The target was an antibiotic biosynthesis monooxygenase from Actinomycetes, or possibly one domain of it. Its sequence was: MLVLNRFLVPPDTQDDFREQAHAALAALAGCPGYLSGRLARALEDTAAWTLVTEWESVGAYRRALGNFDVKVHATPLLARSLDEPSAFETLAAAGPGEPVTETASDRAAESWR

The binder was an antibody Fv, which began as: VH: EVKLLESGPGLVQPSQTLSLTCTVSGFSLLSYGVSWVRQPPGKGLEWIAAILVNGIKFYNSALKSRLSINRDTSKSQVFLKMNSLQTEDTAIYFCTRDVEENVLDYWGPGTMVTVSS VL: DIQMTQSPPSLSASLGDKVTITCQASQDIKNDVAWYQQKPGKAPRQLIRYASQLQLGTPSRFSGSGSGRDFSFSISNVASEDIASYYCLQDYDFDTFGAGTKLEIK

Here is the predicted structure of the unmutated complex.
Amino acid sequence: MLVLNRFLVPPDTQDDFREQAHAALAALAGCPGYLSGRLARALEDTAAWTLVTEWESVGAYRRALGNFDVKVHATPLLARSLDEPSAFETLAAAGPGEPVTETASDRAAESWR
Amino acid sequence: EVKLLESGPGLVQPSQTLSLTCTVSGFSLLSYGVSWVRQPPGKGLEWIAAILVNGIKFYNSALKSRLSINRDTSKSQVFLKMNSLQTEDTAIYFCTRDVEENVLDYWGPGTMVTVSS
Amino acid sequence: DIQMTQSPPSLSASLGDKVTITCQASQDIKNDVAWYQQKPGKAPRQLIRYASQLQLGTPSRFSGSGSGRDFSFSISNVASEDIASYYCLQDYDFDTFGAGTKLEIK
Repeated sequence: MLVLNRFLVPPDTQDDFREQAHAALAALAGCPGYLSGRLARALEDTAAWTLVTEWESVGAYRRALGNFDVKVHATPLLARSLDEPSAFETLAAAGPGEPVTETASDRAAESWR
Repeated sequence: EVKLLESGPGLVQPSQTLSLTCTVSGFSLLSYGVSWVRQPPGKGLEWIAAILVNGIKFYNSALKSRLSINRDTSKSQVFLKMNSLQTEDTAIYFCTRDVEENVLDYWGPGTMVTVSS
Repeated sequence: DIQMTQSPPSLSASLGDKVTITCQASQDIKNDVAWYQQKPGKAPRQLIRYASQLQLGTPSRFSGSGSGRDFSFSISNVASEDIASYYCLQDYDFDTFGAGTKLEIK
């Protein structure tokens, strides 16, 4: 499962935002089922930022949102994200030089072929 | 004291839109999520939708095209809309507090919705 | 979607019996199973979280076990207040209830 939160961050508040985002990542990274996370800024628009995290399952992310450290340090930041879909099921992935690995959709139980 | 209370129209006609409100007290919607669960008369429980503390929304895949969940955190209210109602949507609709650790811990008493001509 | 196949759909037991209800998940869901009791005309009540952990106030005659795909819920020494429907719930990926098991006392 992939979570992608996008933000618009005014230039004069970016140092504070980055500090909050580091605390948010640290809290999320301490939760069971967390796989990875990244804070990034758009190359073409320095006010556009993204926080990307990866989780073992929807349930893992859902339970992480109930964690005390996440509620204190991450939830206020995540609440500032753009009002758009942020939770995505992972359908395929590939490591360096590796074949594409497909994952069956949990939303589709039947063969499409 | 944690409480949830469902309110809705009771009787609606097929093809209309259902609007339900869950009013909560004793906790903040910024601290806990809310799920909707329905139960047709004499049948089992069916989870419908959830809205989490960060505003992320999850929907039952079979119903997703007809559902919308929203909230007003300042009014302690969660809203469920279901369009294109059919008689099969007749059920008791519950809202429940969604907490960490595999738990729906507090439930409203439920509100009966009858879809009939 | 994750399917939860709950068995049996109904049980009839005598007071003092041990009864067992099962749920099978359509995929590995670790221990992300809860068990709910619903008495007639009432909202459900959670008895068990994480397949085997009793909620506060759940009598010790209730138990749960399992992991992966196969889960069991048992009532030892069945009492008249145990007349209810019982549901498993997975929350590994969204929420899916089992179809339920109605317990009746002879």

The site centered on a helical stretch of the target from Val58 to Ala79, bordered by strand residues Met1 and Val3 and by loops bearing Glu56, Ser57, Asp83, Ala87 and Arg107. Binder residues are marked VH or VL and numbered sequentially along each chain; unmarked residues belong to the target. All structures and binding effects described here came from a predictive model, not from experiments. The starting design served as the current lead until a trial surpassed it.

The first trial put glycine in place of VH Phe58 and lysine in place of VH Tyr59, and predicted affinity was lower. No reliable binding pose emerged. The phenylalanine had rested against Met1 and Val58, and the tyrosine's backbone had hydrogen-bonded to Arg107. Stripping the ring from a nonpolar patch was a plausible cause, though neither swap was tested alone.

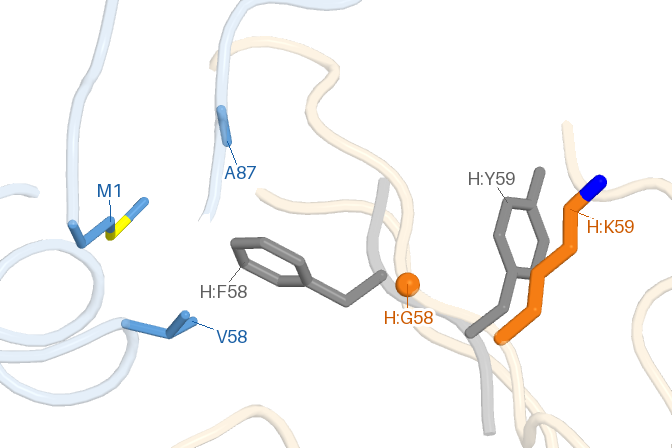
The VH Phe58 to glycine and Tyr59 to lysine swaps near Met1, Val58 and Ala87, with old side chains gray, new ones orange and target residues blue. Dashes in these pictures mark polar contacts in a single prediction; the discussion ignores those that don't recur across predictions.

With aspartate in place of VH Ser31 and tyrosine in place of VL Asp32, the predicted effect was positive. VH Asp31 kept the backbone hydrogen bond to Lys71, while VL Tyr32 exchanged a salt bridge with Arg63 for packing against it. An aromatic face can suit arginine's flat guanidinium group, and an acid might complement the nearby lysine, but the credit could not be divided. Both swaps were carried forward.

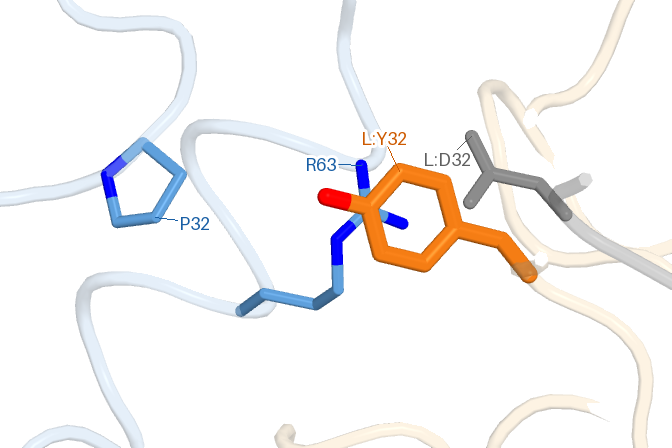
The VL Asp32 to tyrosine swap beside Pro32 and Arg63.

Phenylalanine in place of VL Tyr32 left predicted affinity about the same. The ring still lay against Arg63, suggesting that the hydroxyl added little, although VH Glu101 lost a hydrogen bond to the Asn67 backbone. Tyrosine stayed.

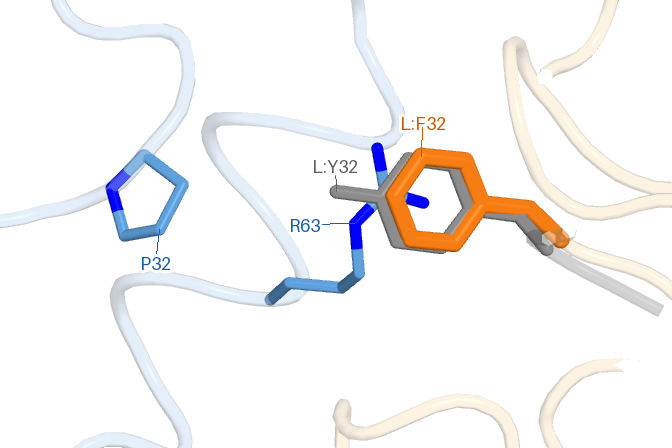
The VL Tyr32 to phenylalanine swap beside Pro32 and Arg63.

Asparagine in place of VH Asp98, with glutamine in place of VL Tyr32, made predicted affinity much lower. The model could not place the antibody with confidence. The pair removed both a charge that had bridged to Arg62 and the ring against Arg63, probably undermining the hold on these adjacent arginines.

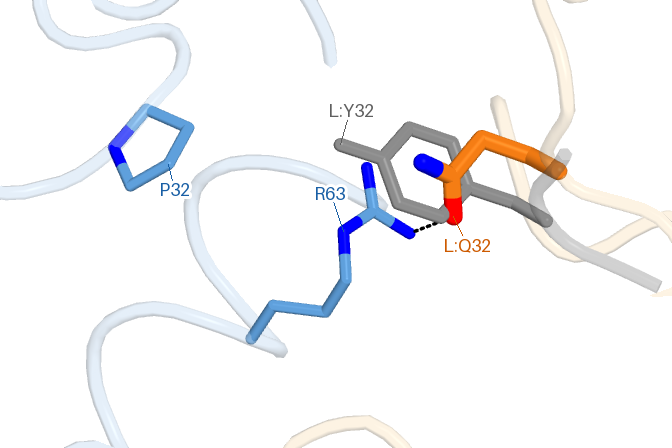
The VL Tyr32 to glutamine swap near Pro32 and Arg63.

Next came threonine in place of VH Leu30 and aspartate in place of VH Asn54, and predicted affinity was higher. VH Thr30 only grazed Thr75, where leucine had made no stable contact. VH Asp54 preserved the hydrogen bond to Tyr61 and the contact with Leu65, and now also packed against Tyr61 and Leu78. Nearby, VH Ile56 reached Val3, suggesting a more closely seated CDR-H2 loop. This design became the current lead.

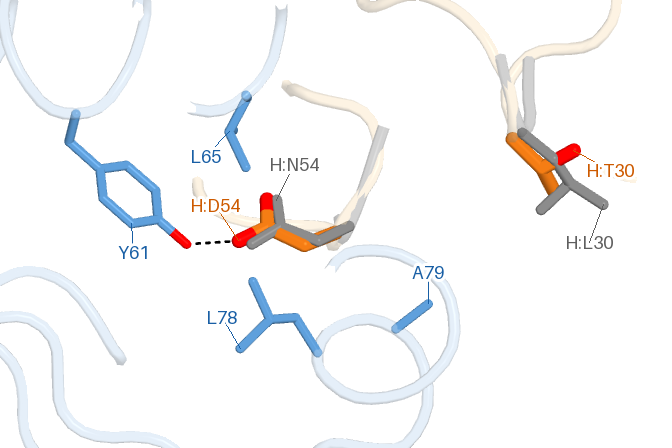
The VH Asn54 to aspartate and Leu30 to threonine swaps, with Tyr61, Leu65, Leu78 and Ala79.

The predicted effect of glycine in place of VH Asn102 and asparagine in place of VL Asp91 was negative. VH position 102 had no lasting target contact either way, and VL Asn91 retained the backbone hydrogen bond to Arg63. Losing a negative charge beside that arginine may have mattered, as may glycine's flexibility.

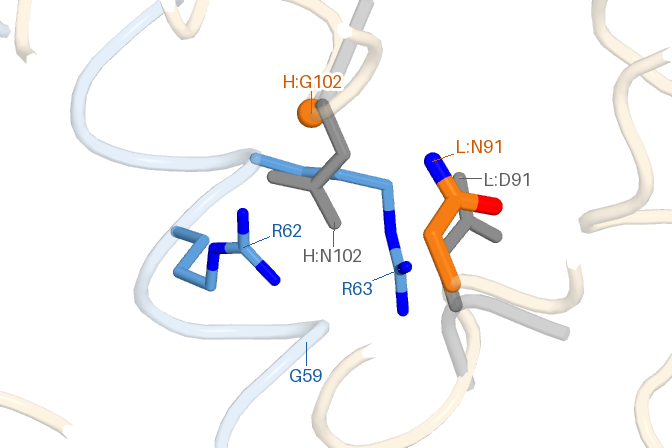
The VL Asp91 to asparagine and VH Asn102 to glycine swaps, with Gly59, Arg62 and Arg63.

Isoleucine in place of VH Asp54 and tryptophan in place of VH Asn102 had a strongly negative predicted effect. Isoleucine still touched Leu65 and Leu78 but could not hydrogen-bond to Tyr61, and neighboring contacts with Thr75 and Val3 disappeared. The tryptophan reached Val58, Gly59 and Arg62, but this added packing either failed to compensate or itself disturbed the fit.

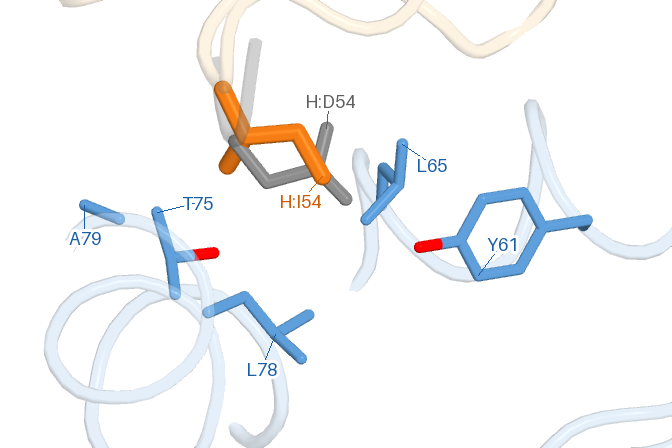
The VH Asp54 to isoleucine swap, with Tyr61, Leu65, Thr75, Leu78 and Ala79.

Predicted affinity was far lower with proline in place of VL Tyr92 and methionine in place of VL Asp95. No dependable pose remained. The tyrosine's backbone had hydrogen-bonded to Ser57 and Gly59, and the aspartate had formed a salt bridge with Arg62. Proline constrains the backbone and methionine is uncharged, so either could have unsettled CDR-L3.

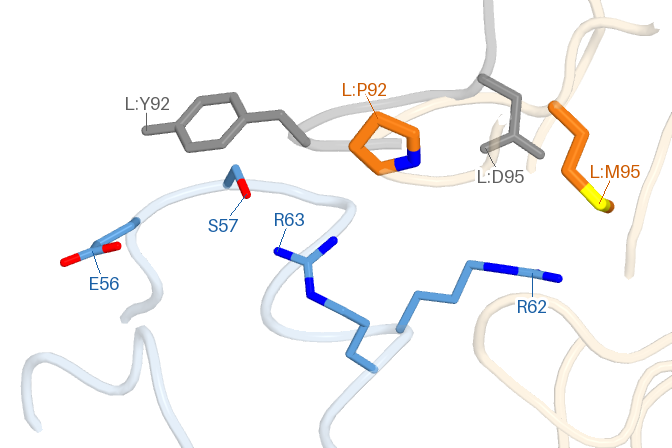
The VL Tyr92 to proline and Asp95 to methionine swaps, with Glu56, Ser57, Arg62 and Arg63.

Phenylalanine in place of VH Tyr59, together with histidine in place of VL Tyr92, had an essentially neutral predicted effect. The backbone hydrogen bonds to Arg107 and Gly59 were lost, that to Ser57 survived, and VH Glu100 gained contact with Leu65. Neither tyrosine seemed indispensable when another ring replaced it, but the current lead was retained.

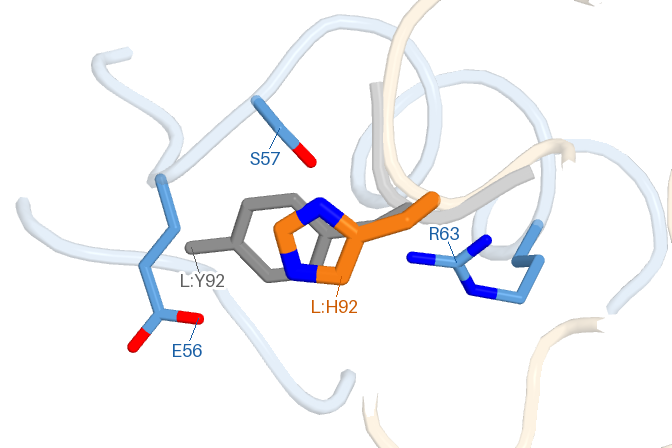
The VL Tyr92 to histidine swap, with Glu56, Ser57 and Arg63.

Serine in place of VH Val99 gave lower predicted affinity. Neither residue made steady contact with the target, yet VH Asp54 lost Leu78 and VH Ile56 lost Val3. The valine may have supported the binding loops indirectly.

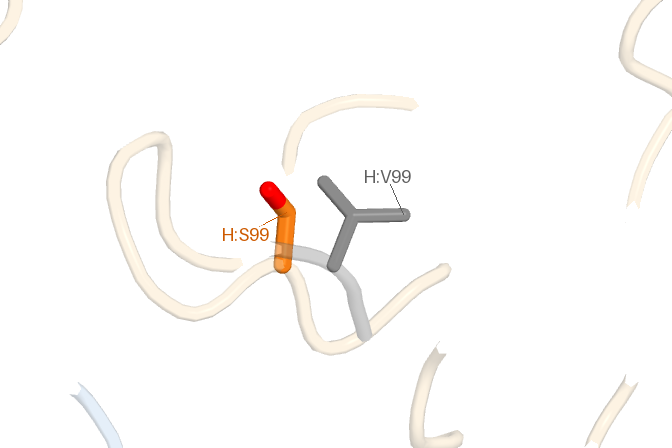
The VH Val99 to serine swap, with no target residue close enough to be drawn.

When asparagine was put in place of VH Asp54, the predicted effect was negative. The hydrogen bond to Tyr61 and the Leu65 contact persisted, but packing against Tyr61 and Leu78 vanished, as did the contact of VH Ile56 with Val3. Because VH Thr30 remained, this reversal isolated a benefit of aspartate, perhaps because a carboxylate accepts the tyrosine's hydrogen bond more strongly.

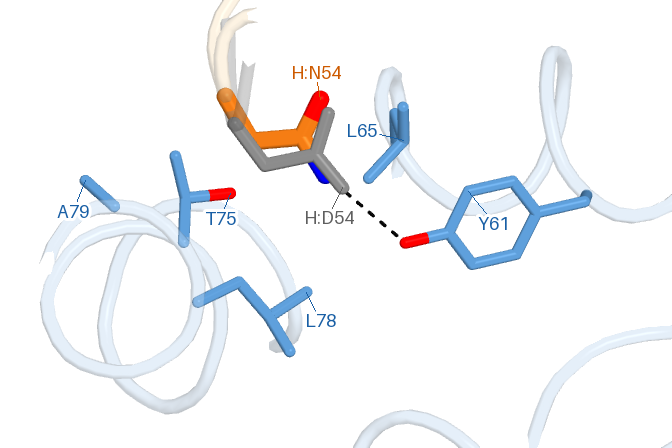
The VH Asp54 to asparagine swap, with Tyr61, Leu65, Thr75, Leu78 and Ala79.

Arginine in place of VH Tyr59 and serine in place of VL Asp91 resulted in lower predicted affinity. Both kept their backbone hydrogen bonds, to Arg107 and Arg63 respectively, so the contacts offered no explanation. Both swaps did, however, make the binder more positive near a target arginine, which could be unfavorable.

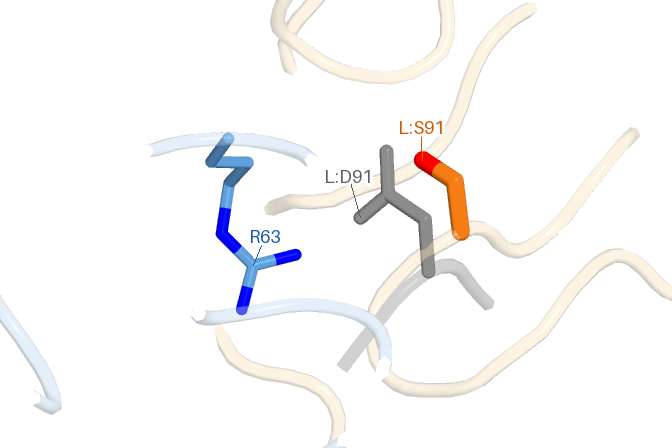
The VL Asp91 to serine swap beside Arg63.

With tryptophan in place of both VH Lys57 and VL Tyr32, predicted affinity was markedly lower. The lysine had lightly brushed Asp83 and Ala87, whereas its replacement lay against Glu84 and Pro85. VL Trp32 still met Arg63. Elsewhere, VH Ile56 shifted from Ala87 to Ser86 and VH Asp54 stopped packing against Tyr61, hinting that the added bulk displaced CDR-H2.

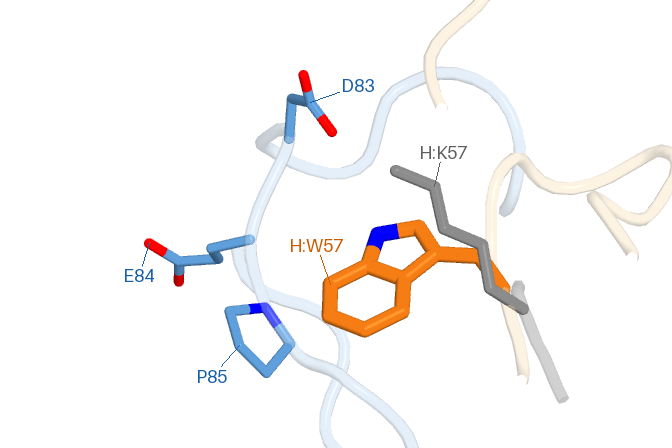
The VH Lys57 to tryptophan swap, with Asp83, Glu84 and Pro85.

The predicted effect was sharply negative for serine in place of VH Leu52 combined with isoleucine in place of VH Asn102. Leucine had nestled against Arg62 and Leu65, while serine scarcely reached Leu65 and the isoleucine just skimmed Arg63. Neighboring contacts with Leu78, Val3 and Ala87 also went, consistent with the leucine having anchored a hydrophobic cluster.

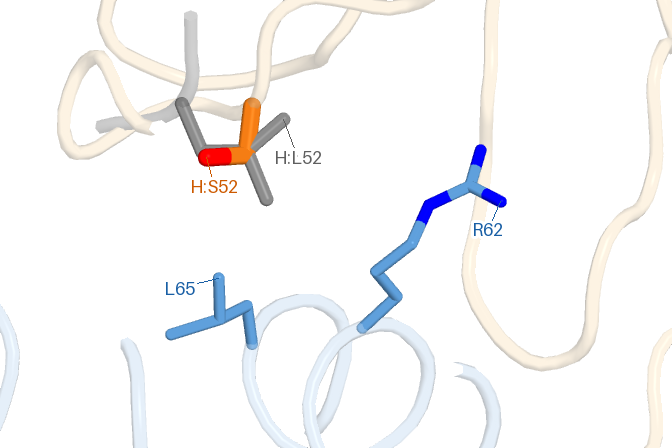
The VH Leu52 to serine swap, with Arg62 and Leu65.

Leucine in place of VL Tyr92 and tyrosine in place of VL Asp93 left predicted affinity much lower. The model found no convincing pose. The original pair had hydrogen-bonded to Ser57 and to the backbones of Val58 and Gly59. Disrupting that network probably outweighed any relief of repulsion between VL Asp93 and Asp106.

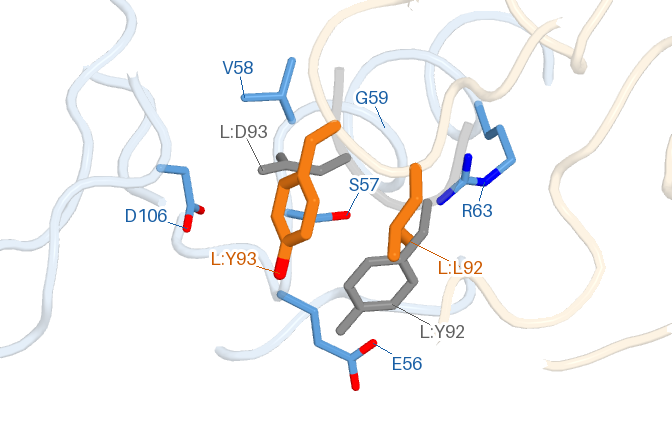
The VL Tyr92 to leucine and Asp93 to tyrosine swaps, with Glu56 through Gly59, Arg63 and Asp106.

Leucine in place of VL Phe94 produced higher predicted affinity. The phenylalanine had touched both Val58 and Arg107; leucine kept only Val58, which VL Asp93 now also packed against. VH Tyr59 lost its hydrogen bond to Arg107. The smaller side chain may have let CDR-L3 settle more snugly around the valine, and the swap entered the current lead.

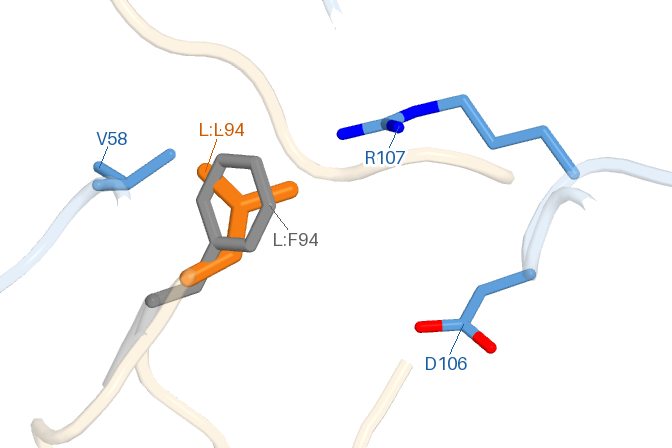
The VL Phe94 to leucine swap, with Val58, Asp106 and Arg107.

Aspartate in place of VH Glu100 had a large negative predicted effect. The shorter acid retained contact with Gly66 and even gained a salt bridge to Lys71, while VH Asp54 lost Leu65. Forming the new ion pair may have shifted the fit, though the contacts did not fully explain so large a drop.

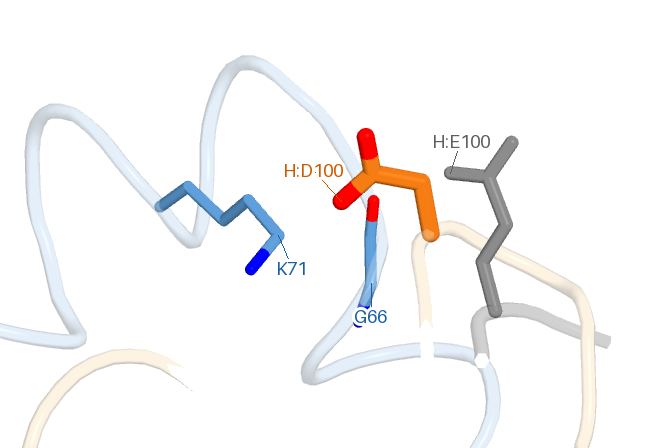
The VH Glu100 to aspartate swap, with Gly66 and Lys71.

With proline in place of VL Leu94, predicted affinity was far lower. Proline still touched Val58, and new contacts formed with Gly59, Arg63 and Ala79, but VH lost its hydrogen bond to Lys71 and some packing against Leu65 and Ala87. A stiffened CDR-L3 may have tilted the whole Fv.

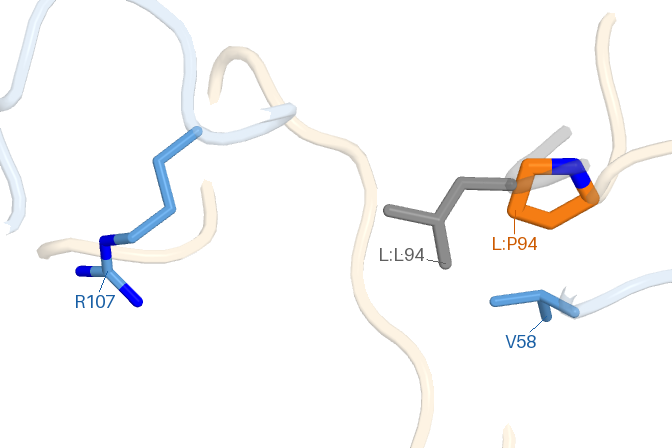
The VL Leu94 to proline swap, with Val58 and Arg107.

The best design overall carried VH Thr30, Asp31 and Asp54 with VL Tyr32 and Leu94. It had a confidently modelled interface and far higher predicted affinity than the start. Its sequence was: VH: EVKLLESGPGLVQPSQTLSLTCTVSGFSLTDYGVSWVRQPPGKGLEWIAAILVDGIKFYNSALKSRLSINRDTSKSQVFLKMNSLQTEDTAIYFCTRDVEENVLDYWGPGTMVTVSS VL: DIQMTQSPPSLSASLGDKVTITCQASQDIKNYVAWYQQKPGKAPRQLIRYASQLQLGTPSRFSGSGSGRDFSFSISNVASEDIASYYCLQDYDLDTFGAGTKLEIK

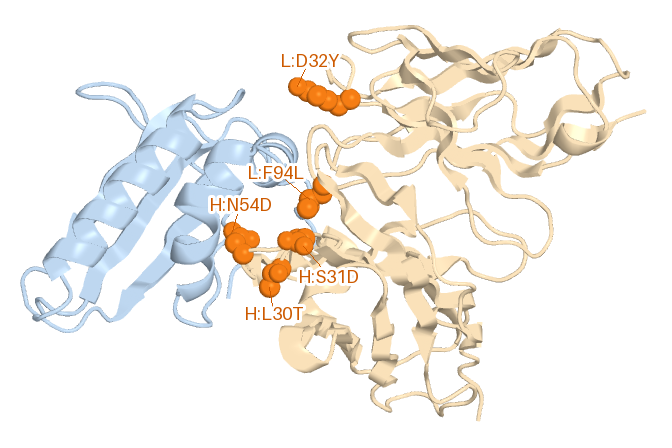
The whole final complex, with the target pale blue, the binder pale orange and side chains that differ from the start as orange spheres.

Taken together, the predictions favored acidic and aromatic partners for the target's adjacent arginines: VH Asp98 and VL Asp95 for Arg62, and VL Asp91 with tyrosine or phenylalanine at VL position 32 for Arg63. They favored nonpolar side chains at VH Leu52, Ile56 and Phe58 across the surface formed by Met1, Val3, Val58, Leu65 and Ala87, and a CDR-L3 able to hydrogen-bond along Ser57 to Gly59. Much of this evidence came from paired swaps. Single swaps gave firmer support to aspartate at VH position 54 against Tyr61, leucine at VL position 94 against Val58, valine at VH position 99 and the longer acid at VH position 100. The predictions disfavored designs that removed acids near the arginines, shrank the hydrophobic anchors, placed proline in CDR-L3 or introduced tryptophan at the positions tried, even when the change created new contacts.